The site on this Sphingomonas DUF6894 domain-containing protein posed a mixed chemical problem: a binder had to cover aromatic and aliphatic side chains while accommodating the acidic loop beside them. All structures and binding effects described here came from computation, not experiment.

Target sequence: MSIFYFNLSDHTVDPDDEGTELQSVAEARAQAIMFAGNYLGDNPDLLDEGATFKVQVTDADRKPLFSVVITIDEAGPI

Starting 86-residue minibinder: QEEEEEEEEEEFLLKLIEIIFEALKRAERAELSEEEMERFLEVMQYLINYLVERARNFGFSVRGALFQLKMYFRFVKRRLRRRQQQ

This is the structural model for those sequences.
Amino acid sequence: MSIFYFNLSDHTVDPDDEGTELQSVAEARAQAIMFAGNYLGDNPDLLDEGATFKVQVTDADRKPLFSVVITIDEAGPI
Amino acid sequence: QEEEEEEEEEEFLLKLIEIIFEALKRAERAELSEEEMERFLEVMQYLINYLVERARNFGFSVRGALFQLKMYFRFVKRRLRRRQQQ
């Protein structure tokens, strides 16, 4: 069991002050992916106006492990 | 006997998590005063803290559901507070 921090950003930054005790990095990854997907599905306007939705996951020492990043890549004219 | 008690507690915790999810969704649609909103958020935070303590030794089903609730609560808090400040 380890503490992981889930720092959120969309239009503003929401640092995780509490953390969550999970069994492994693999569990933290699965949870971050599930949350991001479910939340986007419930809030499809989250990425309006070129916004980026990001869940950054760190270990107990606040060292970054990975991020889930969701954005719309506009094709543009060229 | 111990397995039955654990299963009953697991079911209770999952049900409570669901109730809190529904309460949060209703609060987003409600017109709450600043005082009502802050009191509501305090109660929800208290219940979530209780769940975190009770769920420490449960499997992925309970801990996963609780994680999703905690993340959702952070977003609802931000939305409700932004609405109050306009």

The binder docked through helix 3. Its F67, M71 and F75 covered target F6, L8 and F35, while its K70, R74 and R78 paired with target D10, D14, D16 and E18. Every mutation was made in the binder, starting from the incumbent, the best design up to that point.

N49H with M71F left predicted binding essentially unchanged. Position 49, on helix 2, had only grazed the target. F71 kept methionine's contacts with target F6, L8 and F35 and also reached V55, so the patch seemed to accept a larger hydrophobe. The starting design remained the incumbent.

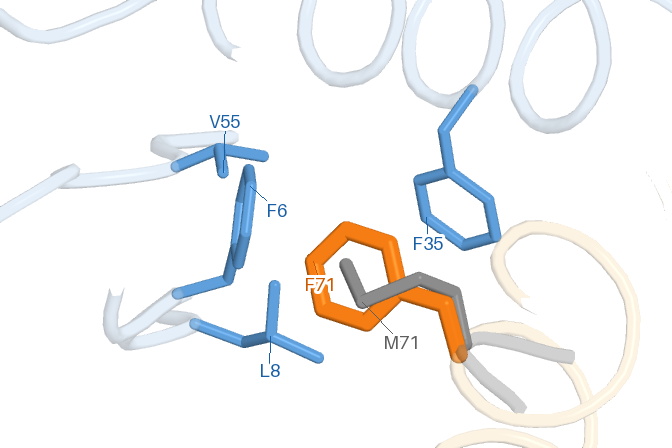
M71F beside target F6, L8, F35 and V55, with the old side chain gray, the new one orange and target residues blue. Here and below, any dashes link polar atoms that lie close in one sampled model; the description keeps to bonds found in a majority of the models.

The R74V, R78N, R79V mutant was predicted to bind worse. R74 had formed salt bridges with target D14 and D16, R78 with target D10 and D14, and R79 a hydrogen bond with target Y39. No reliable complex emerged, plausibly because those acids had lost their positive partners.

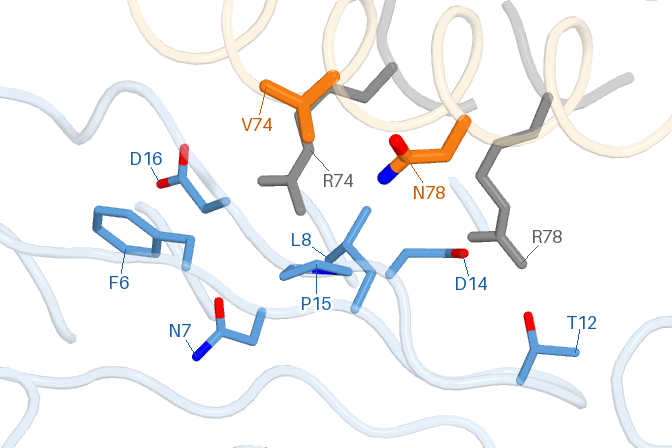
R74V and R78N near target T12, D14 and D16.

Combining R74W, F75K and R78Y reduced predicted binding and left the docking uncertain. Aromatics now stood where arginines had met the acidic loop, and a charge where F75 had covered target L8, F35, Y39 and F53. Either mismatch could have contributed.

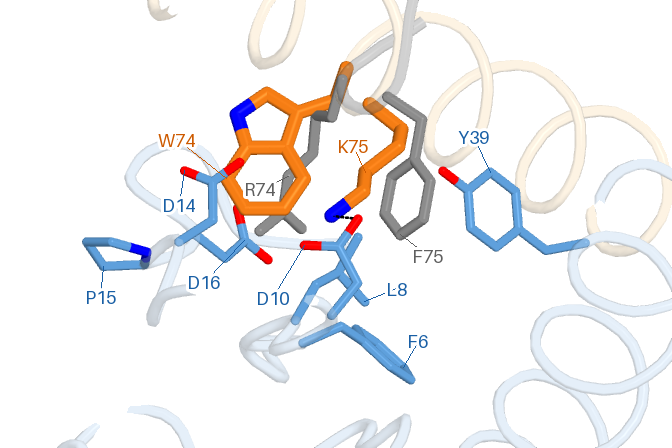
R74W and F75K near target L8, D14, D16 and Y39.

R79V plus R82N made no real difference to predicted binding and was not kept. R82 had merely brushed target T12. Valine gave up the hydrogen bond to target Y39, but binder R78 picked one up, perhaps compensating.

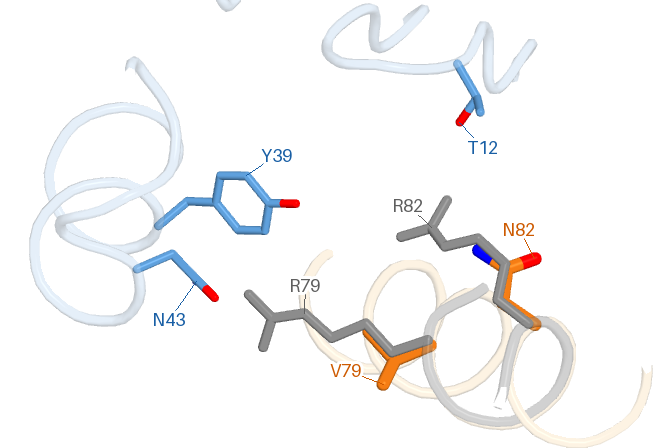
R79V and R82N with target T12, Y39 and N43.

With R56K, F60V and K70R, predicted binding was about the same, so the incumbent stayed. Position 56 was peripheral, and V60 lost phenylalanine's packing against target E27 and Q31. R70 kept the salt bridge to target E18 without lysine's hydrogen bonds to G19 and T20, suggesting these lost contacts were dispensable.

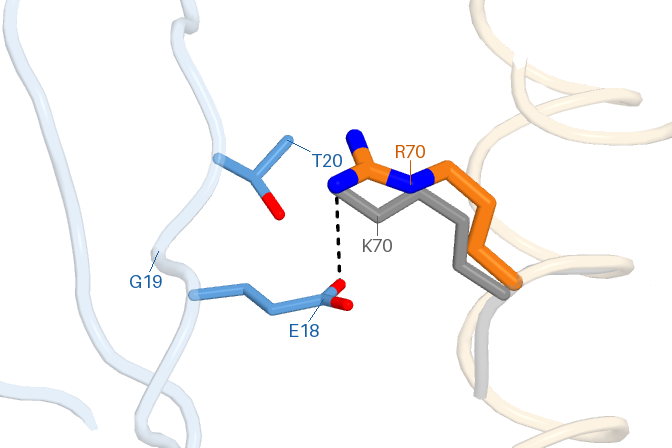
K70R beside target E18, G19 and T20.

The mutant carrying R56Q, R74N and R79Y was expected to be a weaker binder, and could not be placed with confidence. Since positions 56 and 79 had tolerated other changes, suspicion fell on N74, which lacked arginine's reach and charge for target D14 and D16.

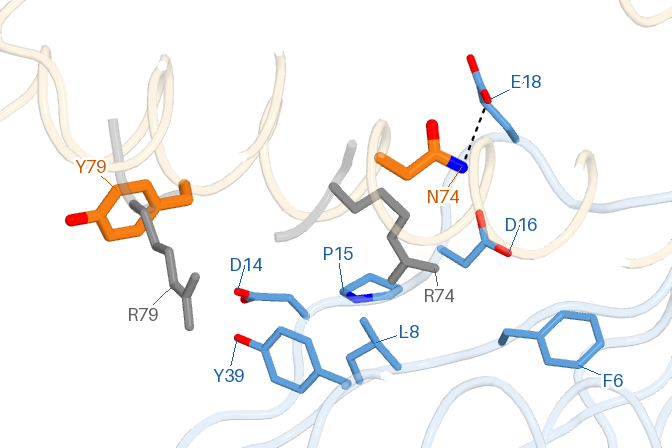
R74N and R79Y near target D14, D16 and Y39.

E28L, F67L and R74K together improved predicted binding, and this mutant became the incumbent. The binder shifted: L67 lay against target L22 and Q31, leaving F6 and T20, while K74 kept target D16, released D14 and hydrogen-bonded to G19 and T20. L28, on helix 1, made no lasting contact, though nearby K25 now met target D42. No single mutation could be credited.

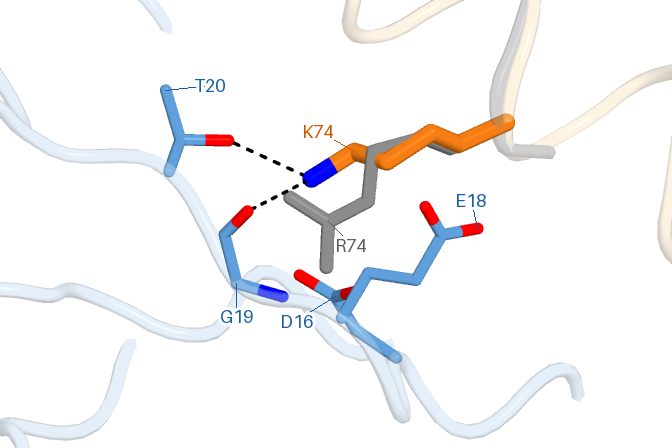
R74K with target D16, E18, G19 and T20, the old binder overlaid on the new pose.

R29N, R63M and R82K sharply reduced predicted binding. R29 had hardly touched the target, but R63 had formed a salt bridge with target E27, and R82 with target D14. M63 settled against target T20, K82 found no stable partner, and the binder moved. Losing anchors at both ends of the binding helix was a possible cause.

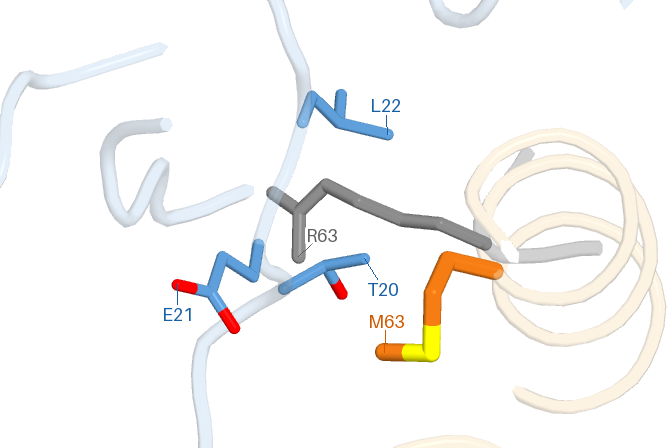
R63M near target T20, E21 and L22, the old binder overlaid on the new pose.

The R63K, F75Y mutant was predicted to bind far worse. Despite keeping its charge, K63 lost the bridge to target E27. In a shifted pose, Y75 hydrogen-bonded to target D10 and left L8 and F35, suggesting that a hydroxyl was a poor fit for that nonpolar patch.

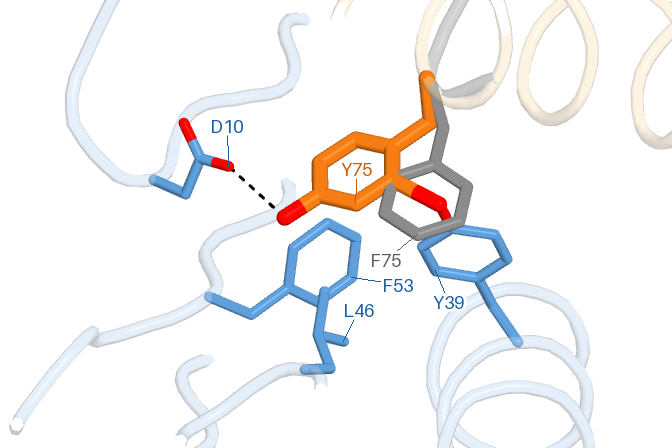
F75Y near target D10, Y39 and F53, the old binder overlaid on the new pose.

For R63Q, L67Y and R78F, predicted binding fell steeply, with no trustworthy docking. The mutations removed the charge paired with target E27, the leucine against target L22 and Q31, and the side chain bonded to the backbone of target P15. Their effects could not be separated.

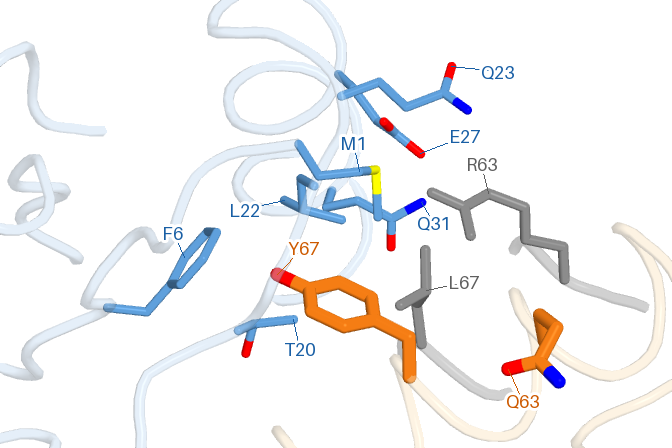
L67Y and R63Q near target L22, Q23, E27 and Q31.

K74M, K77R and R78P gave what was expected to be a weaker binder. M74 still touched target D16 but could not form a salt bridge, and R77 paired with target D14 instead of E18 as the pose moved. P78 lost the hydrogen bond to target P15 and may also have distorted helix 3.

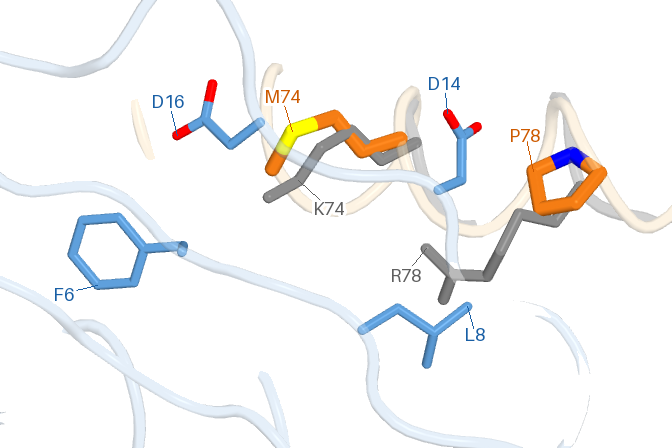
K74M and R78P near target D14 and D16, the old binder overlaid on the new pose.

Pairing K25N with L67Y greatly reduced predicted binding and yielded no dependable pose. Asparagine removed the charge that had paired with target D42. Tyrosine at 67 had now featured in two large losses, though never alone; since phenylalanine had fitted there earlier, its hydroxyl may have mattered as well as its bulk.

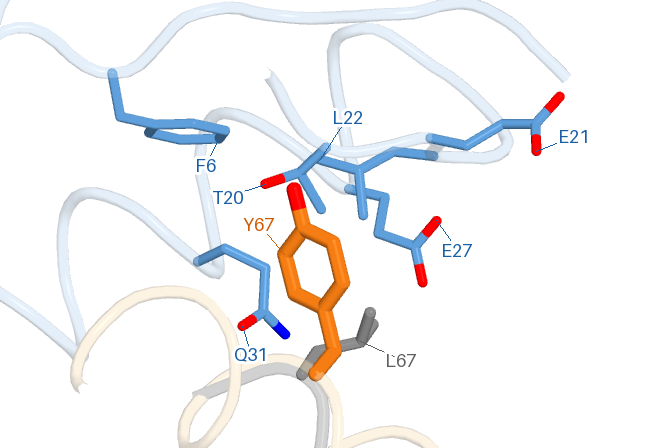
L67Y near target F6, T20, L22 and Q31, the mutant overlaid on the earlier pose.

The K74R, F75M mutant was predicted to bind far better and took over as incumbent. The binder shifted again, and the restored R74 bridged target D14 and D16, lay against L8 and hydrogen-bonded to the backbones of F6 and D14. M75 kept phenylalanine's contacts and added target D10 and F53. Arginine's broad, hydrogen-bonding head and methionine's flexibility probably suited this seating, in which binder L67 also reached target F6 and T20, and binder R63 let go of target E27.

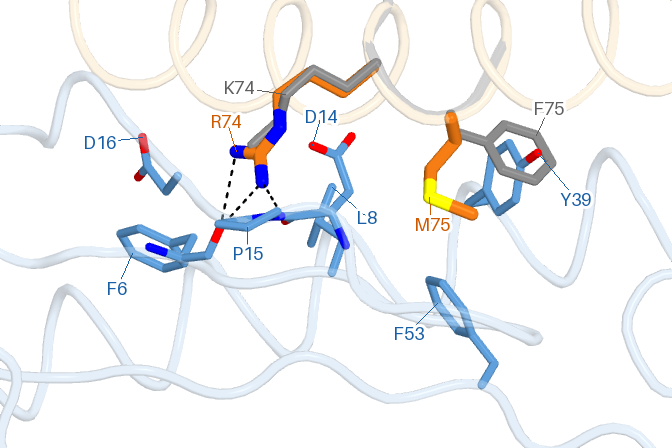
K74R and F75M with target F6, L8, D14, D16 and F53, the old binder overlaid on the new pose.

Y72W, R74K and R82K lowered predicted binding. W72 kept tyrosine's packing but lost its hydrogen bond to target D42. K74 held target D14 without the D16 bridge or the bond to the F6 backbone, and K82 lost target D10. Each seemingly conservative swap thus cost a polar contact.

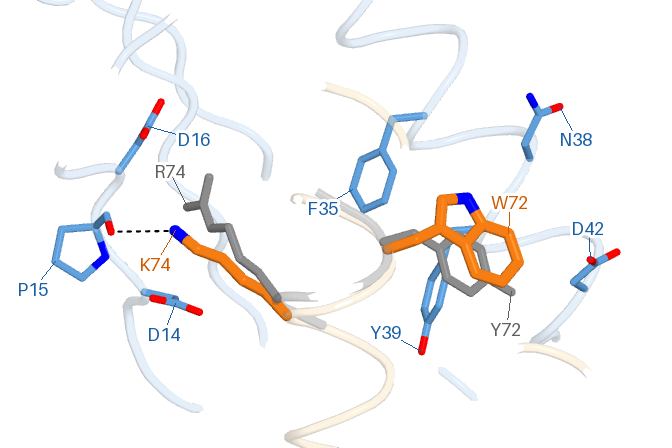
R74K and Y72W near target D14, D16, Y39 and D42.

With Y72V and R78Y, the design was expected to be a much weaker binder. V72 reached only target F35, abandoning Y39 and D42. Y78 rested against target D10 and T12 without arginine's salt bridge or hydrogen bonds, and packing alone was apparently a poor substitute.

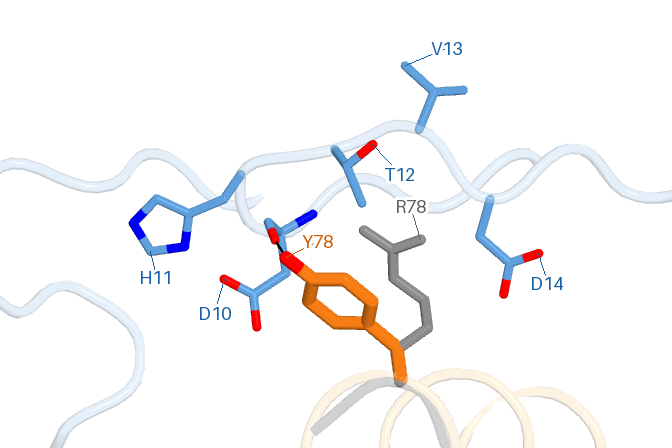
R78Y beside target D10, T12 and D14.

L67V, Y72L and R74K produced a mutant predicted to bind worse. The shorter V67 no longer reached target L22, L72 lost target F35 and D42, and K74 again missed target D16. Lysine at 74 had once been part of an improvement, but alongside different mutations and in a different pose.

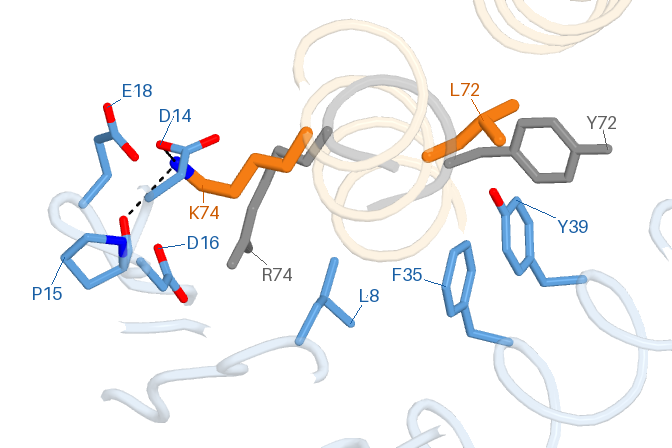
R74K and Y72L near target D14, D16, F35 and Y39.

M71L, R78K and R79Q improved predicted binding, and all three were carried forward. L71 covered target F6, L8 and F35 as methionine had, and K78 preserved the bridge to target D10 and the hydrogen bonds to T12. Q79 traded target N43 and D45 for packing and a hydrogen bond with Y39. That exchange may have helped, but such similar contacts did not clearly explain the gain.

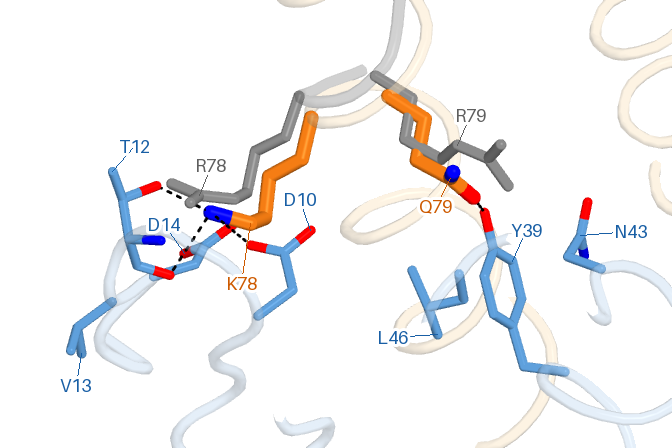
R78K and R79Q with target D10, T12, Y39 and N43.

After R63Q, R74Y and K78N, predicted binding was greatly reduced. R63 had been making little contact, so the likelier cause lay at the acidic loop. Y74 and N78 only skimmed the target, losing the salt bridges to its D10, D14 and D16. A new bridge from binder R81 to target D14 evidently did not compensate.

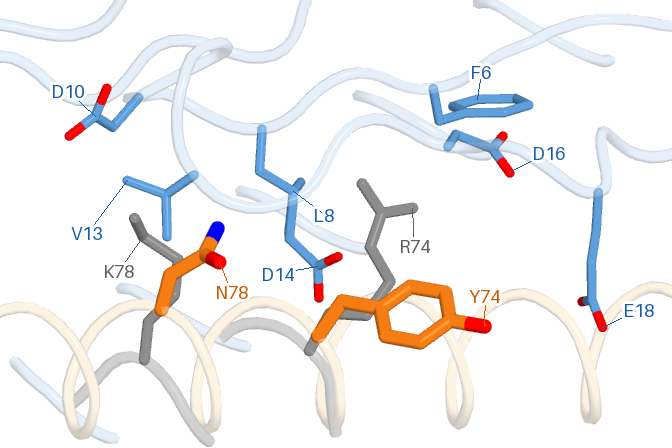
R74Y and K78N near target L8, D10, D14 and D16.

The best design overall therefore carried E28L, F67L, M71L, F75M, R78K and R79Q, with R74 restored, and was predicted to bind far better than the start, through a confidently modelled interface.

Final sequence: QEEEEEEEEEEFLLKLIEIIFEALKRALRAELSEEEMERFLEVMQYLINYLVERARNFGFSVRGALLQLKLYFRMVKKQLRRRQQQ

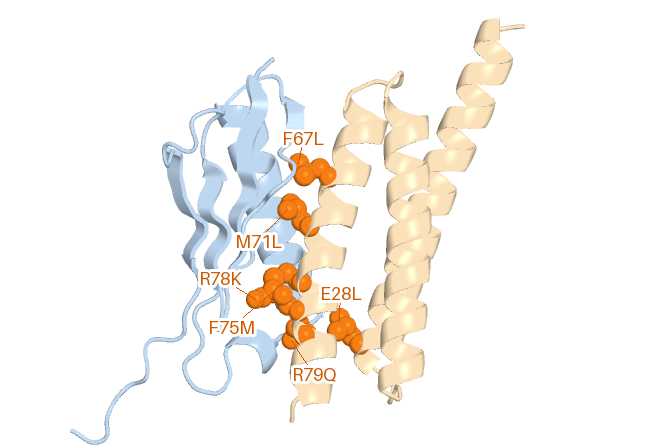
The whole final complex, with the target pale blue, the binder pale orange and side chains that differ from the start as orange spheres.

The predictions favored a helix with a nonpolar stripe beside a positive one. The nonpolar side did best with leucines at 67 and 71 and methionine at 75, covering target F6, L8, L22, F35 and F53. The positive side did best with arginine at 74, for target D14, D16 and nearby backbone, and lysine or arginine at 78, for target D10 and T12. Binder K70 and R82 added salt bridges, while Y72, Q79 and the never-mutated Q68 hydrogen-bonded to target D42, Y39 and Q31, respectively.

The predictions disfavored uncharged residues at 74 or 78, tyrosine at 67, lysine or tyrosine at 75, and replacing Y72. Because the mutations always came in groups, each of these preferences remained an inference from combinations.